The target is the non-heme iron oxygenase ferredoxin subunit from a Gemmatimonadota bacterium, and the sequence shown may be one domain of it.

Target sequence: MRLWRSSEVSRSRAAGSQSSRVRVASADEIPPDTLRAVATDVGPVVLVNLDGDIYALEDRCSHQDYPLSAGEVEDGEVECAFHGARFDVCTGRATQLPAVVPVRTFPVEVQGGEVFIRLD

Starting binder, a minibinder of 64 residues: DYTFEDFVRALIRFIHDRFGVDVDDVVYLFENDPDQFFEVVRRSARRHPAAFAEFWREFRAAHQ

Folding the sequences together gives this model.
């Protein structure tokens, strides 16, 4: 199959990183070791600040539909307040029962003090 | 008295019964990332020592 078409190039440029990137918060709204829920077109997302580095995860515990943003962050993990499920903030992997299924993570970029995530 | 498979099967059932986790999800984790499965179990046993002690006693009694 052939690789390139003019319409594909146009759509590719229009769908580039800037068009798929969404500004969701100011970085100073998320102090270290805190959580902040934000609404997005794909559902709620929780932003987590770990020592100045911001991560994004789906704001839903994989065990139950309880928001992770209502929980706490400790030792690089977020703990769901409902049943104590825990997830690695950086990878979304389950680290403590009843968590078994990982949660989705989203790429984060901080530019000019603004937090952007990619929802694709 | 028992195989490793017997132990893992009993452990997965216990996790389902005690923590309300879907058996298929636990099986998937064990089959695709067994090191993480046992790390999750180890972490959880530290948080719930009485529950896991009970599991061990019951498992040993059933497989003497």
């Amino acid at each position: 199959m052939r690789l390139w078409r003019s319409s594909e190039v146009s759509r590719s440029r229009a769908a580039g990183s800037q068009s798929s990137r969404v500004r969701v918060a100011s970085a100073d709204e998320i102090p270290p070791d805190t959580l902040r829920a934000v609404a997005t077109d794909v559902g709620p997302v929780v932003l987590v600040n770990l020592d100045g580095d911001i991560y994004a995860l789906e704001d839903r515990c994989s065990h139950q539909d309880y928001p992770l943003s209502a929980g706490e962050v400790e030792d690089g993990e977020v703990e769901c307040a409902f049943h104590g499920a825990r997830f690695d903030v950086c990878t979304g992997r389950a680290t403590q029962l009843p968590a078994v299924v990982p949660v989705r993570t989203f790429p984060v970029e901080v530019q000019g003090g603004e937090v952007f995530i990619r929802l694709d | 008295d028992y195989t490793f498979e017997d132990f893992v099967r009993a452990l997965i059932r216990f996790i389902h019964d005690r923590f309300g986790v879907d058996v298929d999800d636990v099986v998937y984790l064990f089959e695709n990332d067994p090191d993480q499965f046992f790390e999750v179990v180890r972490r959880s046993a530290r948080r719930h020592p009485a529950a896991f002690a009970e599991f061990w006693r019951e498992f040993r009694a059933a497989h003497q």

All structures and rankings below are computed, so every effect on binding is a model's prediction and not an experimental finding.

Take the starting design as the current lead, and make two changes together, L29W and R47H. In the binder, Leu29 on helix 2 packs against the target's Val100. Arg47 on helix 3 forms a salt bridge with the target's Glu79 and lies against its Gln96. Does the pair help?

The double variant ranks lower, and the starting design remains the current lead. The model doesn't settle on a way for it to dock, so no new contacts can be read. Trp is much bulkier than Leu, and His carries less positive charge than Arg; either could be at fault, and this step can't separate them.

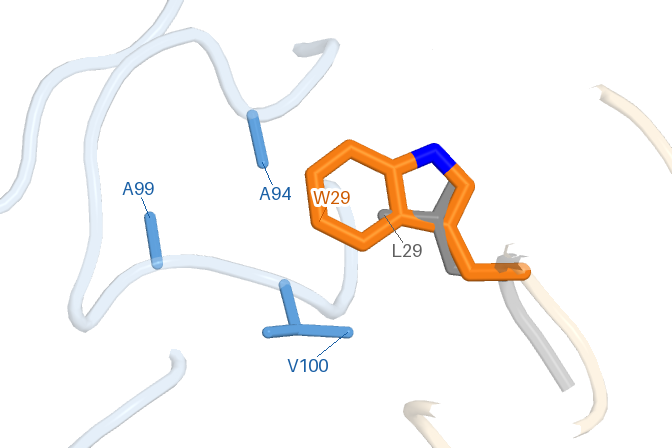
Close-up of L29W, with the old side chain in gray, the new one in orange and the target's Ala94, Ala99 and Val100 in blue. Each close-up shows one of several predicted models, with close polar atoms joined by dashes; only those that persist from model to model count as bonds in the text.

Now combine F19H with D25E. Phe19, at the end of helix 1, packs its ring on the target's Leu97, while its backbone hydrogen-bonds to the target's His63. Asp25 on helix 2 rests against the target's Val101. What do a new ring at 19 and a longer acid at 25 do?

Together they rank lower, so neither is kept. No dependable docked arrangement emerges. His is more polar than Phe and so probably a poorer partner for Leu97, but the share owed to D25E is unknown.

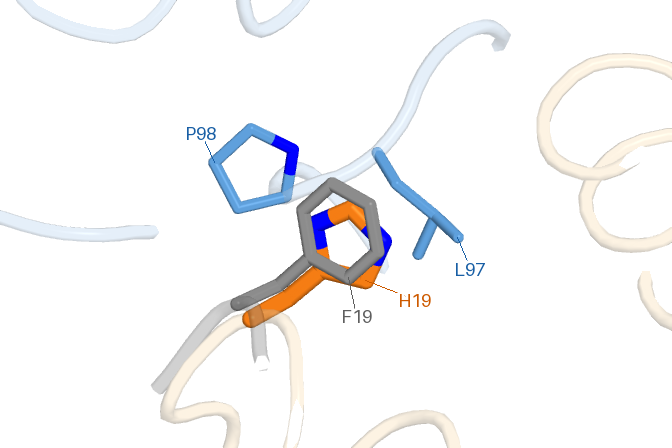
Close-up of F19H beside the target's Leu97 and Pro98.

The next step pairs V21E with V26M. Val21, in the loop after helix 1, packs on the target's Pro98 and Val100. Val26 on helix 2 only grazes Val100. How does the current lead respond to a charge at 21 and a longer greasy chain at 26?

It ranks far lower, and the lead is unchanged. The prediction gives no trustworthy placement for either new side chain. A likely contributor is the negative charge of Glu21, which would face greasy Pro98 and Val100, though V26M can't be cleared.

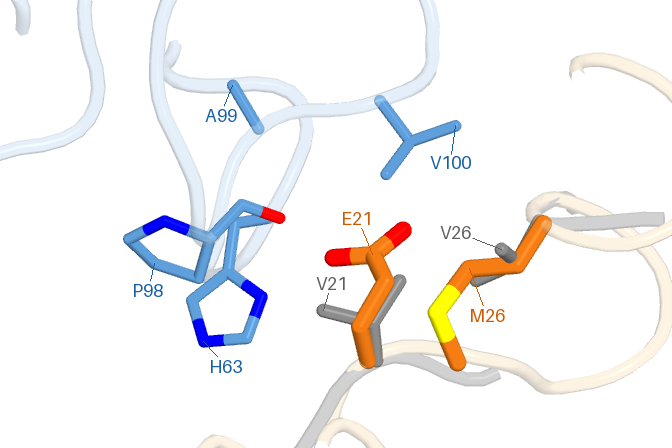
Close-up of V21E and V26M, with the target's His63, Pro98, Ala99 and Val100.

Two arginines on helix 3 change next: R43Y and R47Q. Arg43 forms a salt bridge with the target's Glu77 but also sits near the like charge of the target's Arg86. Arg47 has its salt bridge with Glu79 and its contact with Gln96. Can an aromatic ring and a neutral polar chain take over?

This version ranks lower than the current lead and is dropped. Its docking is too uncertain to show what Tyr43 and Gln47 would touch. Gln47 is neutral, so it can't keep the salt bridge to Glu79; that may matter, but the effect of Tyr43 is mixed in with it.

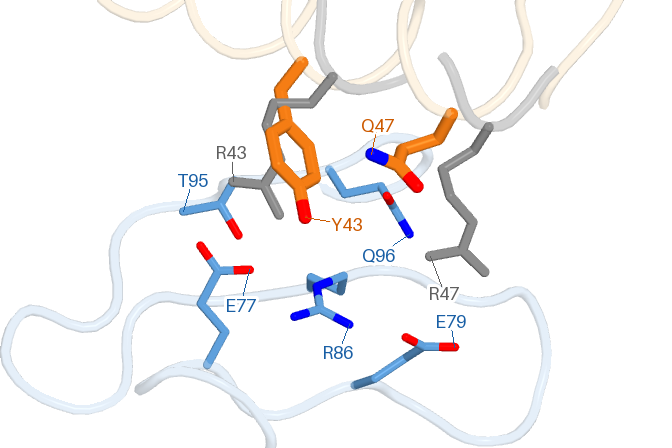
Close-up of R43Y and R47Q near the target's Glu77, Glu79, Arg86, Thr95 and Gln96.

R43Y appears again, this time alongside V21F. The residues being replaced are Val21, packed on Pro98 and Val100, and Arg43, bridged to Glu77 and close to Arg86. Phe is greasy like Val, but larger. Is there room for it?

The answer is a far lower rank, and the starting design still leads. Once more the model finds no reliable pose. Phe21 may simply be too large for the space Val21 fills, an inference that R43Y, present in the same variant, keeps from being firm.

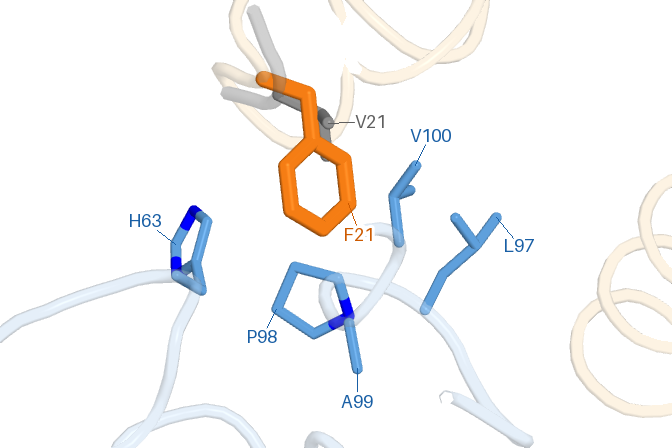
Close-up of V21F laid onto the earlier design's pose, with the target's His63, Leu97, Pro98, Ala99 and Val100.

What if position 43 changes alone, to the largest aromatic side chain? R43W removes the same Arg43, with its salt bridge to Glu77 and its uneasy closeness to Arg86.

R43W ranks lower, and Arg43 stays in the current lead. With no other change present, this result belongs to position 43. The new contacts can't be read, since the predicted docking is unsure, but the bulk of Trp is a reasonable suspect.

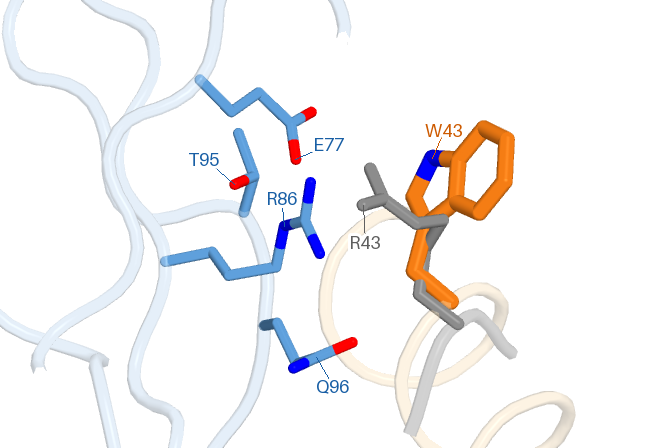
Close-up of R43W with the target's Glu77, Arg86, Thr95 and Gln96.

Asp33 sits in the loop between helices 2 and 3, where it forms a salt bridge with the target's Arg93. D33E keeps the negative charge and lengthens the side chain by one carbon. Does the extra length matter?

Hardly: the variant ranks about level with the current lead, which is kept. Glu33 forms the same salt bridge with Arg93. The shared negative charge probably accounts for the similar result.

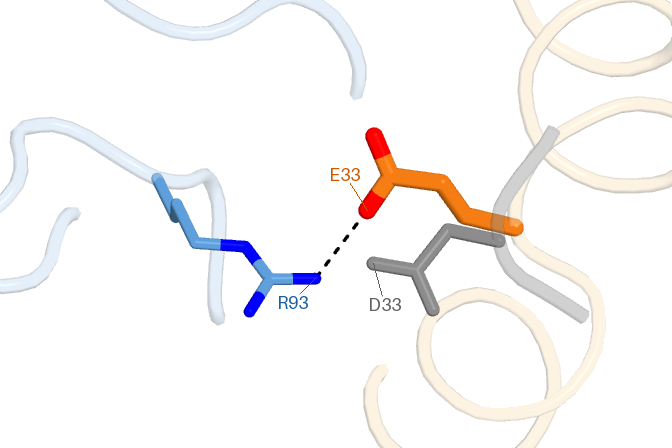
Close-up of D33E and the target's Arg93.

Position 25 now changes by itself. D25Y replaces the small acid that rests against Val101 with a large aromatic side chain. Would a ring do better beside this valine?

Tyr25 ranks lower, and Asp25 remains. No confident docking is predicted, so the contacts offer no direct explanation. Tyr is both larger than Asp and uncharged, and either difference could be the cause.

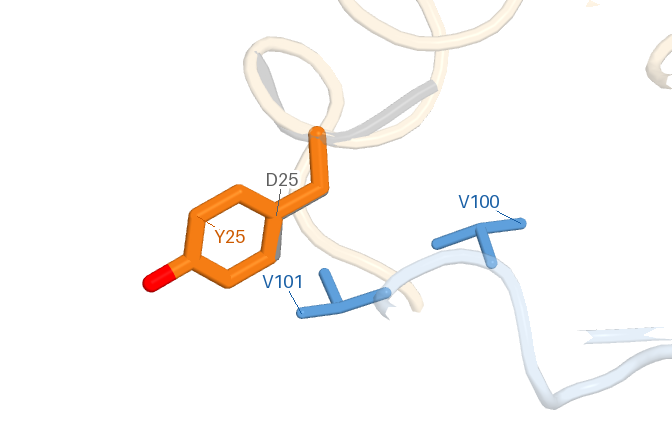
Close-up of D25Y with the target's Val100 and Val101.

F19I tests whether greasiness alone is enough at position 19. Phe19 packs on Leu97, and its backbone hydrogen bond reaches His63. Ile is also greasy, but it is smaller and has no ring. Will it serve?

It ranks lower, so Phe19 stays in the current lead. The modelled complex is again too uncertain to list contacts for Ile19. Seemingly the size or flat shape of the Phe ring counts here, as well as its greasiness.

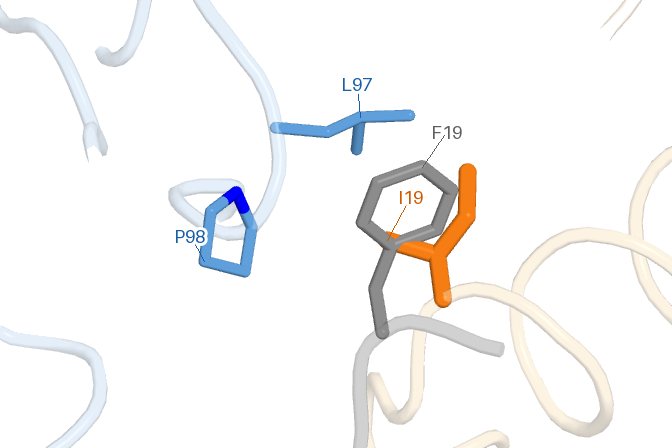
Close-up of F19I with the target's Leu97 and Pro98.

Two helix 3 changes come together next, V40L and S44K. Val40 packs on the target's Thr95, Gln96 and Leu97. Ser44 packs on Leu97, and its side chain hydrogen-bonds to that residue's backbone. What follows when both side chains grow?

The rank is much the same, and the current lead is retained. Leu40 still packs on Thr95 and Leu97 but no longer on Gln96, while Lys44 keeps both of Ser44's contacts. Elsewhere, Arg43 gains a hydrogen bond to the backbone of Thr95, Asp25 reaches Val100, and Val21 trades Val100 for Leu97. Against that, Phe19 loses Leu97 and Arg47 loses Glu79. Gains and losses may roughly cancel.

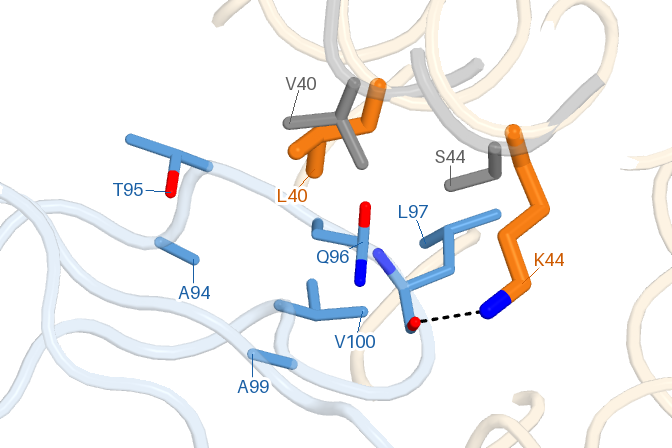
Close-up of V40L and S44K, with the target's Ala94, Thr95, Gln96, Leu97, Ala99 and Val100.

R43N puts a small, neutral, polar side chain at position 43. Arg43's salt bridge with Glu77 would go, and so would the like charge near Arg86. Is that a good exchange?

R43N ranks far higher and becomes the current lead. The side chain of Asn43 hydrogen-bonds to the backbone of the target's Thr95. Relief from Arg86 can't be the whole story, because Trp43 also removes the charge and ranks lower. Being both small and polar is the likelier advantage.

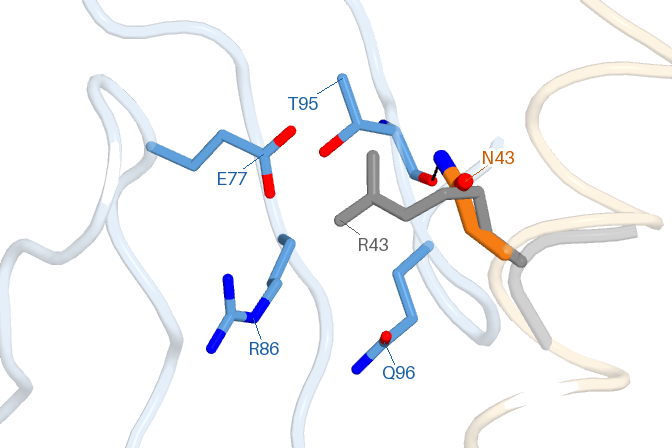
Close-up of R43N with the target's Glu77, Arg86, Thr95 and Gln96.

With Asn43 in place, F52Y adds a single hydroxyl group to a ring on helix 4. Phe52 has only a marginal contact with the target's Leu97. Can so small a change at the edge of the interface matter?

The design ranks far lower, and Phe52 stays. The model offers no settled pose for Tyr52. The slight contact with Leu97 doesn't explain so large a drop, and the cause remains open.

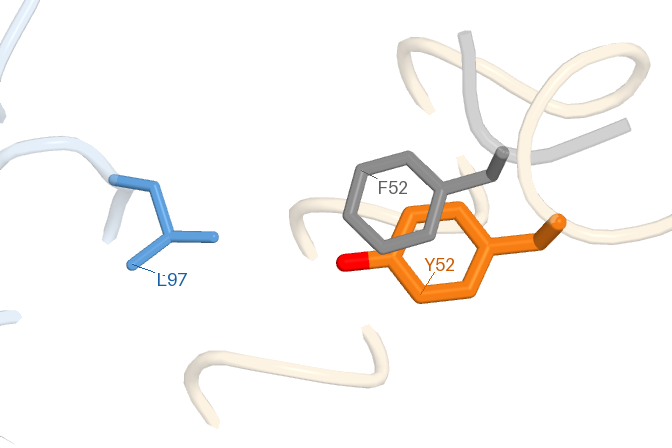
Close-up of F52Y with the target's Leu97.

R47K swaps one positively charged side chain for another. In the current lead, Arg47 forms the salt bridge with Glu79 and packs on Gln96. Does it have to be Arg?

Apparently not, for Lys47 ranks about equal, though it isn't carried forward. It keeps both the salt bridge and the packing on Gln96. The positive charge the two residues share is the simplest explanation.

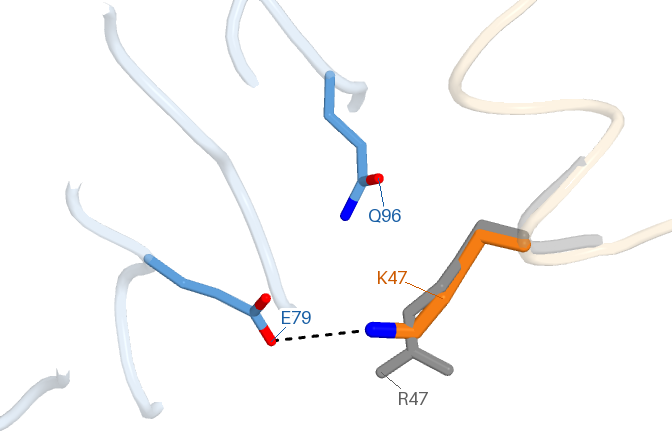
Close-up of R47K with the target's Glu79 and Gln96.

The following step joins L29F with H48W. Leu29 packs on Val100, whereas His48, in the loop after helix 3, has no steady contact with the target. What might two aromatic side chains add?

The pair ranks higher, and both changes enter the current lead. Phe29 packs on Ala94 as well as Val100, Trp48 lies against Gln96 and Leu97, and the unchanged Val40 now reaches Ala94. The added greasy contact probably helps, but how the gain divides between the two changes is unknown.

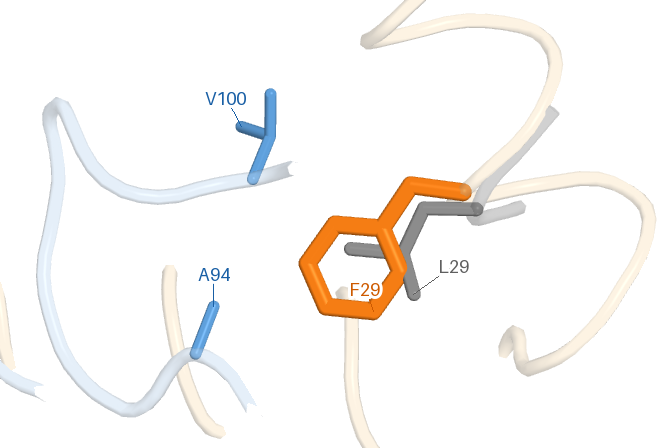
Close-up of L29F with the target's Ala94 and Val100.

Gln36 on helix 3 does several jobs. Its side chain hydrogen-bonds to the target's Arg93 and to the backbone of Ala94, and it also packs on Arg93. Q36E brings a negative charge to face that arginine. Is the charge worth more?

The two rank about the same, and Gln36 is kept. Glu36 forms a salt bridge with Arg93, but its hydrogen bond to Ala94 is gone, and Phe29 and Val40 lose their packing on Ala94. The attraction between opposite charges may be offset by these losses.

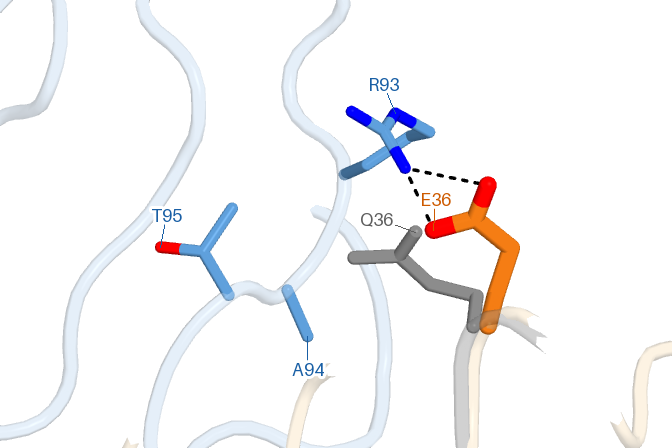
Close-up of Q36E with the target's Arg93, Ala94 and Thr95.

If Phe29 suits the current lead, would a still larger ring suit it more? F29W replaces the side chain that packs on Ala94 and Val100.

Trp29 ranks far lower, so Phe29 remains. The new ring packs on Leu97 and Val100 but not on Ala94. Around it, Asp25 loses Val101 and Val40 loses Ala94. Trp is probably too bulky here, displacing neighboring contacts as it gains its own.

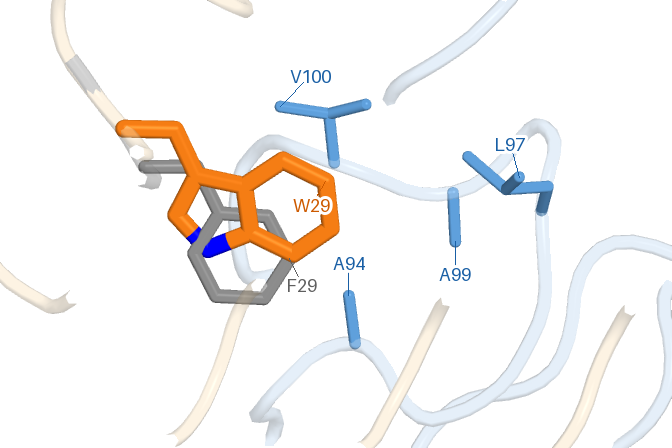
Close-up of F29W with the target's Ala94, Leu97, Ala99 and Val100.

N43L returns to position 43, exchanging Asn for a greasy side chain of similar size. Asn43 hydrogen-bonds to the backbone of Thr95. Can greasy contact make up for that bond?

It doesn't, by this prediction: N43L ranks lower and Asn43 is retained. Leu43 makes only slight contact with Thr95 and Gln96, and Val40 loses Ala94. Leu's side chain can't hydrogen-bond, which is the likely reason.

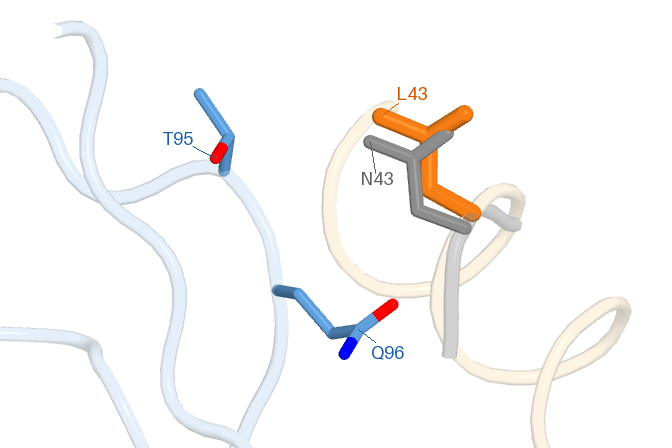
Close-up of N43L with the target's Thr95 and Gln96.

The best design overall is therefore the starting sequence with L29F, R43N and H48W. It is predicted to rank far higher than the start, and its interface is modelled with confidence.

Final binder sequence: DYTFEDFVRALIRFIHDRFGVDVDDVVYFFENDPDQFFEVVRNSARRWPAAFAEFWREFRAAHQ

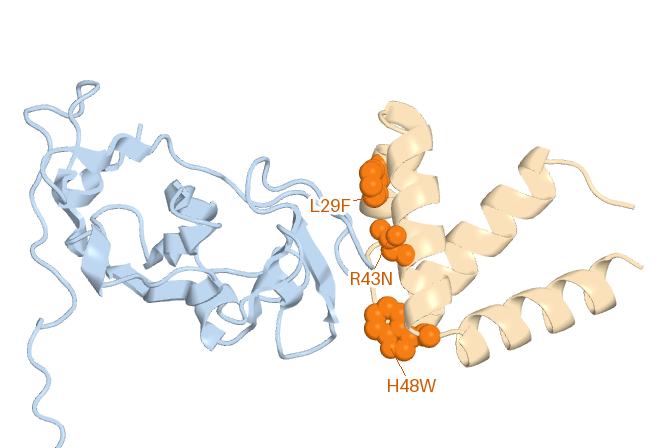
The whole final complex, with the target in pale blue, the binder in pale orange and the side chains that differ from the start as orange spheres.

What, then, does this target want from a binder? The predictions favor greasy side chains of the right size against its Ala94, Leu97, Pro98 and Val100. Phe suits position 19, where Ile ranks lower alone and His ranks lower in a pair. Phe also serves at 29, while Trp there appears too large. Val21 is best left alone, since Glu and Phe both appear in pairs that rank far lower, though neither was tried by itself. Trp48 adds contact with Gln96 and Leu97, but its benefit is known only together with Phe29. Val40 touches the same stretch, and the V40L and S44K pair is tolerated in the starting design.

Polar partners matter too. Position 43 favors small, polar Asn, which reaches the backbone of Thr95; Trp and Leu both rank lower there. Ser44 bonds in the same way to the backbone of Leu97. Arg93 calls for a negative or hydrogen-bonding partner: Asp or Glu at 33, Gln or Glu at 36. At 47, Arg and Lys do equally well, but the salt bridge to Glu79 is absent from the final model, so its value is uncertain. Asp25 is worth keeping, as Tyr ranks lower there.

The things to avoid are excess bulk at 29 and 43, the loss of Asn43's hydrogen bond, and, more tentatively, a charge at 21. Phe52 should stay as well, even though its slight contact with the target doesn't show why.